Side-chain swaps in a nanobody against a GxxExxY protein

The target is a GxxExxY protein from the Patescibacteria group, possibly a single domain of it.

Target sequence: MENGKVVYKELSYEIMGAIFEVFKELGYGFKERYYEDAIAKEFSNRGIKFKRQISCKLMYKGEAIGSYRFDFLVEDKIIIELKKGDYFSRNNITQALQYLKTANLRLAILVNITSNGVKFKRILNIA

Starting nanobody: QVQLVESGGGSVQAGGSLRLSCAASGTTDDIYTMGWFRQAPGKEREGVAALFIFLPTTYYADSVKGRFTVSLDNAKNTVYLQMNSLKPEDTALYYCAAGSIITDWSTLQKSMEYWGQGTQVTVSA

Computed backbone of the complex, before any changes:
Amino acid sequence: MENGKVVYKELSYEIMGAIFEVFKELGYGFKERYYEDAIAKEFSNRGIKFKRQISCKLMYKGEAIGSYRFDFLVEDKIIIELKKGDYFSRNNITQALQYLKTANLRLAILVNITSNGVKFKRILNIA
Amino acid sequence: QVQLVESGGGSVQAGGSLRLSCAASGTTDDIYTMGWFRQAPGKEREGVAALFIFLPTTYYADSVKGRFTVSLDNAKNTVYLQMNSLKPEDTALYYCAAGSIITDWSTLQKSMEYWGQGTQVTVSA
């Protein structure tokens, strides 16, 4: 890919490292909320600034017709959404991209906690 | 989606060196792990060396530590394996692998999503 540059490379590096540390300590098998809580603790221990439970409304012709949440906004730059499972749904990818556009943010990282490790997917809003 | 193409294999005498290359192409944006694996005749495939693109960590099999070095050229989407002080027991088919999962060394092989076709390394006594 000619766009080999990594948007927010250093911060992404810190985020992924923190999440992997949580996985190493807890292993697979806990509820998503326990991973979310442990990740928040790890971010705090590393001095990474974040906000939790970021709400976004789905709007249709000026009316809210639904809502969804993302687990973290890191350094006011990167949205993080955590899921247990092996795959990222098309719905998750679409919601992340839409939020990025609405909030004028560049990057979301979707995270799956799997029995084999931690899977990451970057969603970029650079068009 | 991702294609991995190995090169640099060949025959050398014990004590020699080879440098393997693995070029990744296609949709590489979510590749976070790359590594080298090898399979000798009659044996199971084993991990040789690996790195994570966003982490400074490198891993090596105990049998190759101090002799092999894995490295990455992000600009070319290419991972290298510099193999020095080669021994006859290093003879194997060497595979490049890549994936989107970050995990520990013991789980790494089964977490890999894309595999090259392999390049032969033969080390004669």

The target site combines a helix bearing Tyr13, Met16, Gly17 and Phe20 with a loop and strand running from Ser115 to Arg122. Numbering is sequential along each chain and follows no antibody scheme. All structures and outcomes here are computed predictions, and none comes from an assay. Every swap is in the binder, and each design is compared with its parent, the best design so far.

1. Q: Does p.Ile102Asn make this nanobody a better binder? A: No, it is predicted to be far worse. In the parent, Ile102 of CDR3 rests against target Phe20 and Phe120, and its backbone hydrogen-bonds to that of target Val118. With asparagine, no reliable complex emerges, probably because a polar amide suits this aromatic patch poorly.

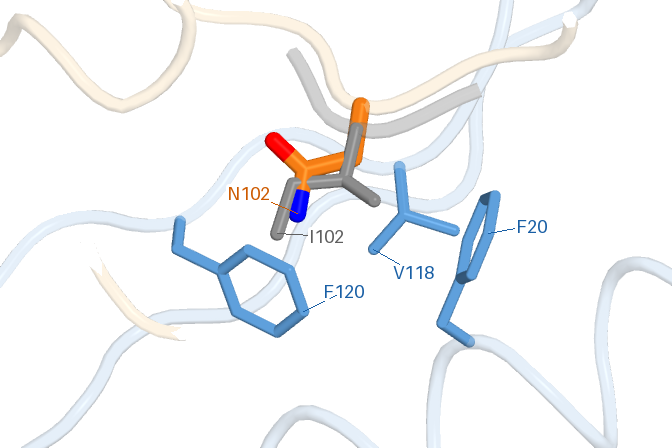
The p.Ile102Asn swap, with the old side chain gray, the new one orange, and target Phe20, Val118 and Phe120 blue. Here and below, any dashes link polar atoms that lie close in one sampled model; the description keeps to bonds found in a majority of the models.

2. Q: What are p.Asp30Ser and p.Leu55Ala together likely to do to binding? A: They are predicted to diminish it greatly. Asp30 of CDR1 lies against target Lys121, forms a salt bridge with it, and hydrogen-bonds to the backbone of target Arg122. Leu55 of CDR2 touches target Phe20. With both shortened, the binder cannot be placed confidently, and the blame cannot be divided.

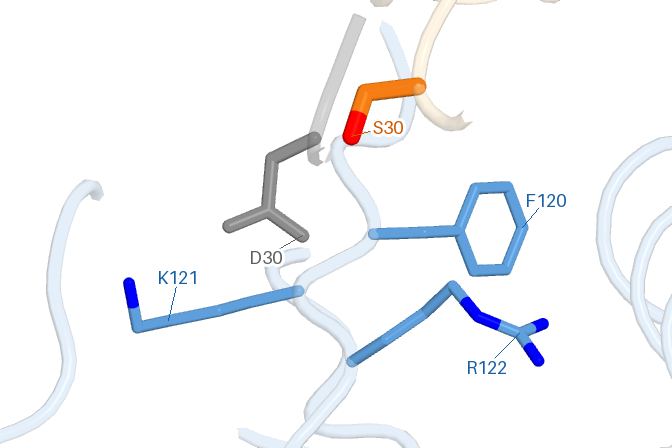
The p.Asp30Ser swap beside target Phe120, Lys121 and Arg122.

3. Q: How does p.Thr103Gln alter the way the binder recognises the target? A: Predicted recognition worsens sharply. Either CDR3 residue hydrogen-bonds to the backbone of target Asn116, and glutamine also leans against that residue. Binder Thr107 loses its contact with Asn116, while binder Ile53 gains one with target Tyr13. The longer side chain may displace Thr107, but these shifts hardly explain so large a drop.

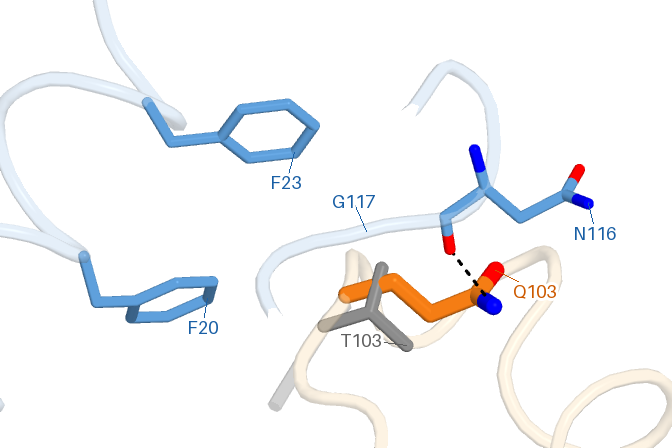
The p.Thr103Gln swap with target Phe20, Phe23, Asn116 and Gly117.

4. Q: Would a design with p.Gly26Ile and p.Ser100Thr be a stronger or a weaker candidate? A: Neither; it is computed to be about equivalent, so the parent stays. Position 26 in CDR1 makes no lasting target contact either way. In CDR3, Ser100 sits against target Lys119, whereas threonine only grazes Val118 and Lys119. Binder Asp30 also loses its hydrogen bond to target Arg122, with no evident net cost.

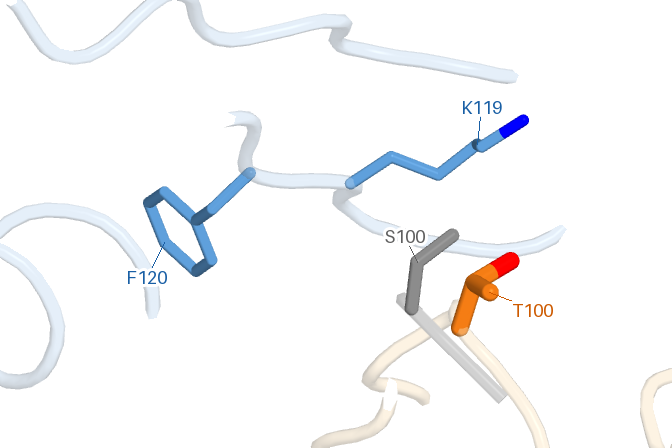
The p.Ser100Thr swap near target Lys119 and Phe120.

5. Q: Suppose p.Asp30Gly were present. Would the nanobody become a poorer binder? A: Yes, it is predicted to be poorer. Glycine has no side chain and keeps none of aspartate's contacts with target Lys121 and Arg122, which plausibly loosens CDR1 from the strand.

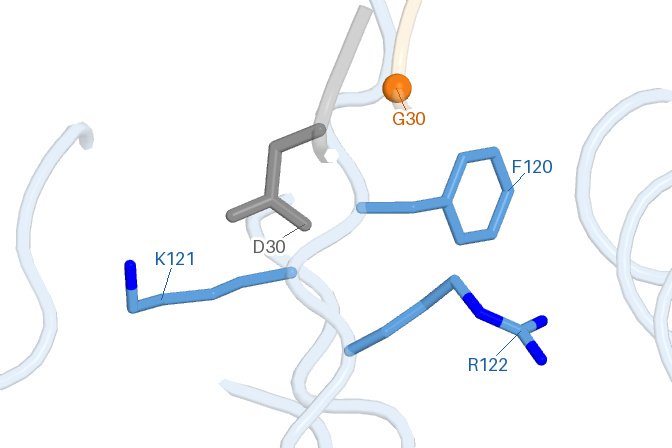
The p.Asp30Gly swap with target Phe120, Lys121 and Arg122.

6. Q: Does p.Asp30Ile make this a better binder? A: No, the prediction is a far worse one, with no dependable bound arrangement. Isoleucine's branched hydrocarbon side chain can neither pair with the charge of target Lys121 nor hydrogen-bond to Arg122. Taken with glycine, this suggests that the position needs aspartate's polar chemistry more than bulk.

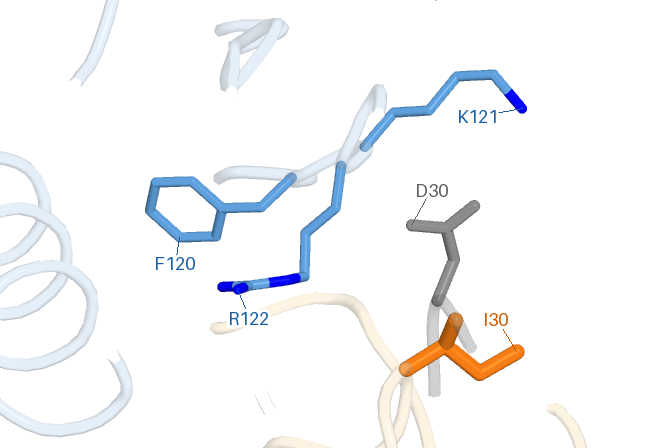
The p.Asp30Ile swap near target Phe120, Lys121 and Arg122.

7. Q: What's p.Ile101Asn likely to do to binding? A: It is expected to diminish it severely. Ile101 of CDR3 lies over target Gly117 and Lys119, and the asparagine design has no trustworthy placement. Glycine's exposed backbone and lysine's hydrocarbon stem probably favor a nonpolar neighbour.

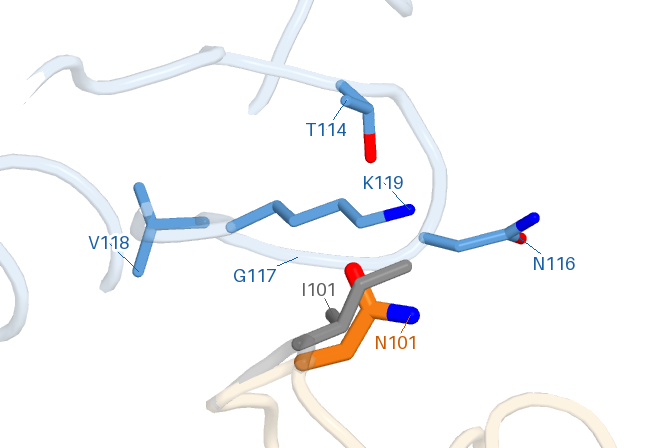
The p.Ile101Asn swap alongside target Gly117, Val118 and Lys119.

8. Q: How does p.Ile102Leu alter recognition of the target? A: Modelled recognition improves, and this design becomes the parent. Leucine keeps the contacts with target Phe20 and Phe120 and the backbone hydrogen bond with Val118. Branching farther from the backbone may let it fit the rings better, though the contacts themselves show no difference.

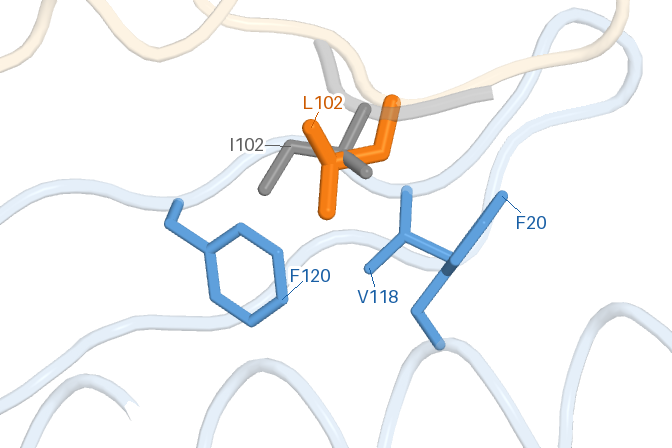
The p.Ile102Leu swap with target Phe20, Val118 and Phe120.

9. Q: Would a design with p.Leu55Val and p.Ser100Asn be a stronger or a weaker candidate? A: Much weaker, by prediction. In this parent, Leu55 rests on target Gly17, which the shorter valine scarcely reaches. Ser100 only brushes target Val118, Lys119 and Phe120, while asparagine presses against Lys119. Lost helix contact or crowding at the strand could be responsible, but neither swap is tested alone.

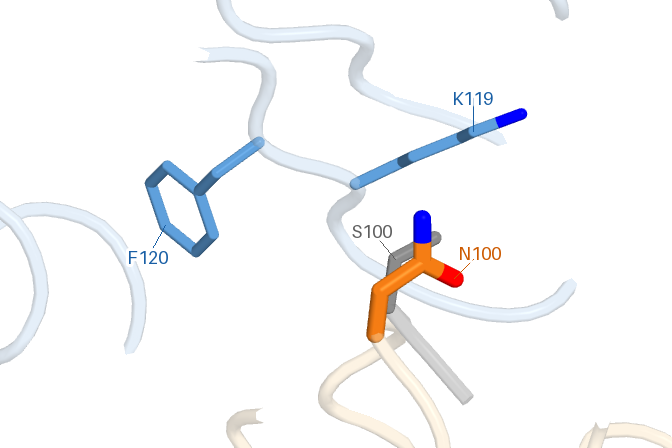
The p.Ser100Asn swap beside target Lys119 and Phe120.

10. Q: Suppose p.Ser100Arg were present. Would the nanobody become a poorer binder? A: Yes, it is computed to be far poorer. Where serine lightly touches the strand, arginine puts a positive charge near target Lys119. Binder Asp30 also loses all its contacts with target Lys121 and Arg122, suggesting that repulsion and bulk disturb the fit along the strand.

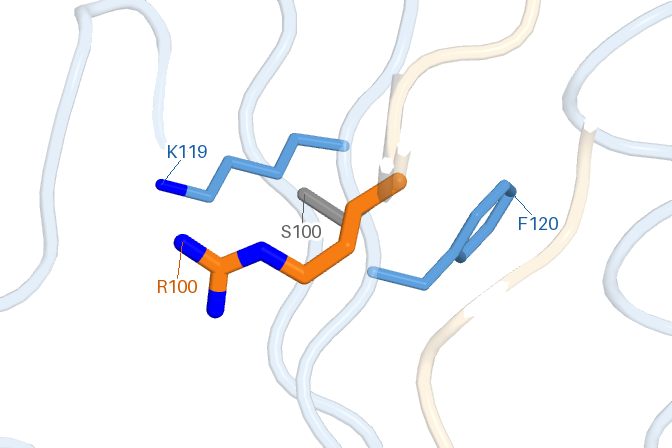
The p.Ser100Arg swap with target Lys119 and Phe120.

11. Q: Does p.Phe52Tyr make this a better binder? A: No, a worse one is predicted. Both rings at this CDR2 position meet target Phe20, and binder Leu55 even gains contact with it. The contacts leave the decline unexplained, although the added hydroxyl may be unwelcome in nonpolar surroundings.

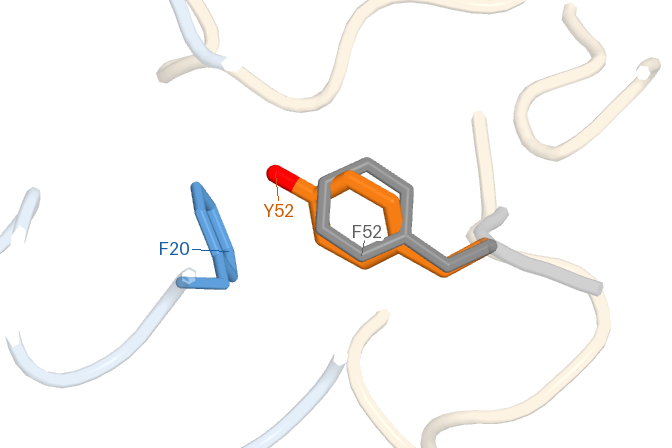
The p.Phe52Tyr swap beside target Phe20.

12. Q: What's p.Phe54Pro likely to do to binding? A: It is predicted to enhance it, so the swap is carried forward. Proline preserves phenylalanine's contacts with target Tyr13 and Met16, and neighbouring binder Ile53 now reaches Tyr13. Its compact, rigid ring may shape CDR2 to the helix. Binder Asp30 loses its salt bridge with target Lys121, so that pairing appears dispensable here.

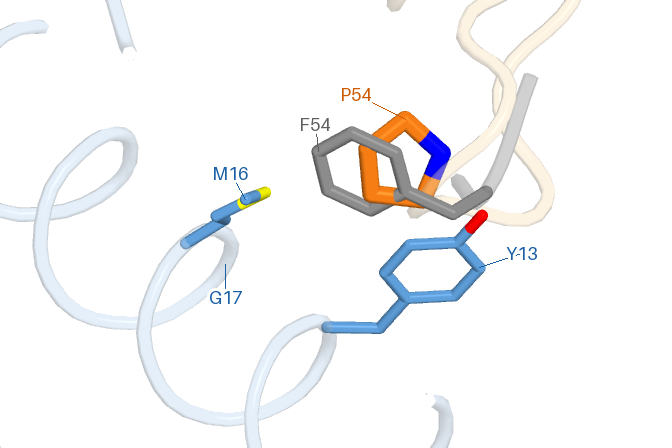
The p.Phe54Pro swap with target Tyr13, Met16 and Gly17.

13. Q: How does p.Tyr32Gln alter recognition of the target? A: Computed recognition worsens. In this parent, Tyr32 of CDR1 lies against target Met16 and Phe120 and hydrogen-bonds to Arg122. Glutamine merely skims the first two, and the backbone hydrogen bond between binder Ser100 and target Phe120 disappears. The broad ring seems useful for spanning helix and strand.

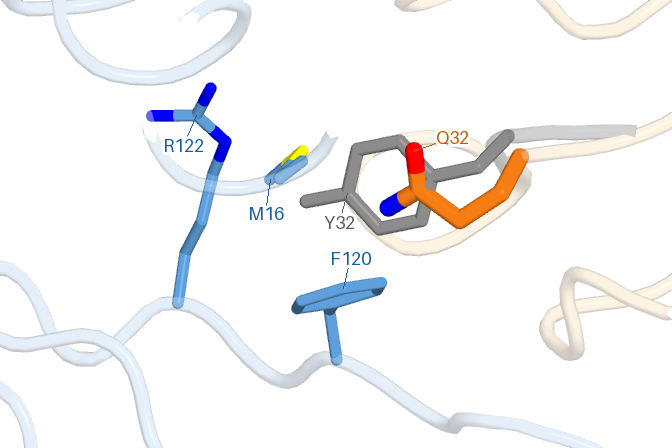
The p.Tyr32Gln swap near target Met16, Phe120 and Arg122.

14. Q: Would a design with p.Phe52Leu and p.Thr107Arg be a stronger or a weaker candidate? A: Stronger, the prediction suggests, and both swaps join the parent. Leu52 retains the contact with target Phe20. Arg107 in CDR3 touches target Asn116, as threonine does, and adds a hydrogen bond to the backbone of target Ser115. Arginine's reach may help, but neither swap can be credited separately.

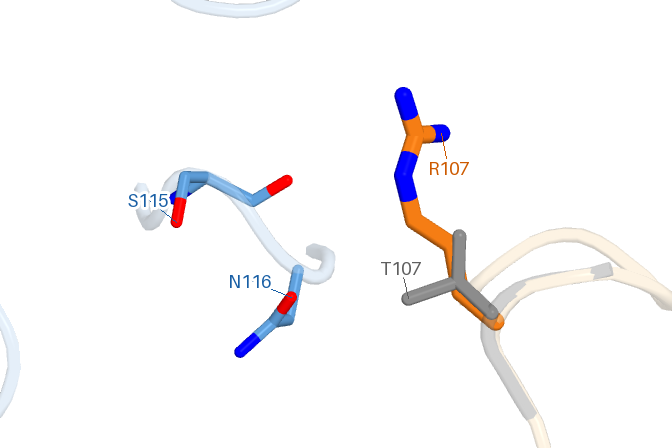
The p.Thr107Arg swap beside target Ser115 and Asn116.

15. Q: Suppose p.Leu55Lys were present. Would the nanobody become a poorer binder? A: Yes, a poorer one is expected. This parent's Leu55 rests against target Phe20, whereas lysine finds no lasting contact, probably because its charged tip prefers water.

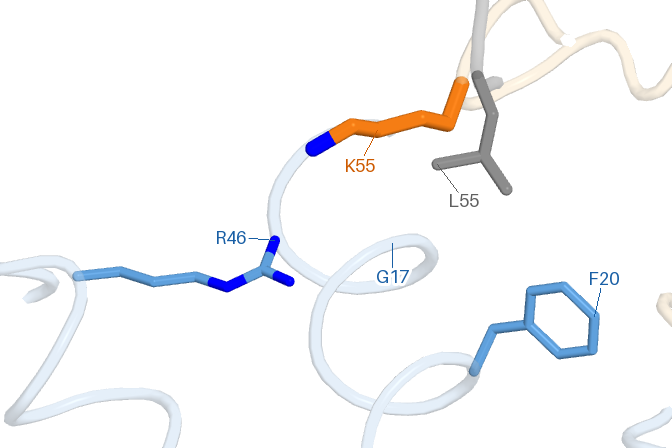
The p.Leu55Lys swap with target Gly17, Phe20 and Arg46.

The best overall is design 14, carrying p.Phe52Leu, p.Phe54Pro, p.Ile102Leu and p.Thr107Arg. It is predicted to be far better than the starting nanobody, and its interface is modelled with confidence.

Final sequence: QVQLVESGGGSVQAGGSLRLSCAASGTTDDIYTMGWFRQAPGKEREGVAALLIPLPTTYYADSVKGRFTVSLDNAKNTVYLQMNSLKPEDTALYYCAAGSILTDWSRLQKSMEYWGQGTQVTVSA

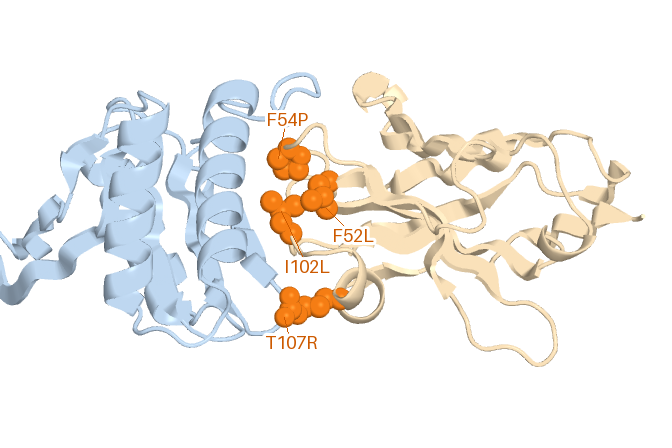
The final complex, with the target pale blue, the binder pale orange, and side chains that differ from the start as orange spheres.

For this target, the predictions favor nonpolar cover of Phe20 by binder Leu52, Leu55 and Leu102, with Leu102 also meeting target Phe120. They favor Pro54 and Ile53 against the helix, hydrophobic Ile101 along the strand, and aromatic Tyr32 spanning both. Binder positions 100 and 102 pair with the strand through their backbones, and a small side chain seems best at 100. Around this core, polar Asp30, Thr103 and Arg107 hydrogen-bond to the target's backbone.

The predictions disfavor amides at binder positions 32, 101, 102 and 103, tyrosine at 52, positive charge at 55 or 100, and glycine or isoleucine at 30.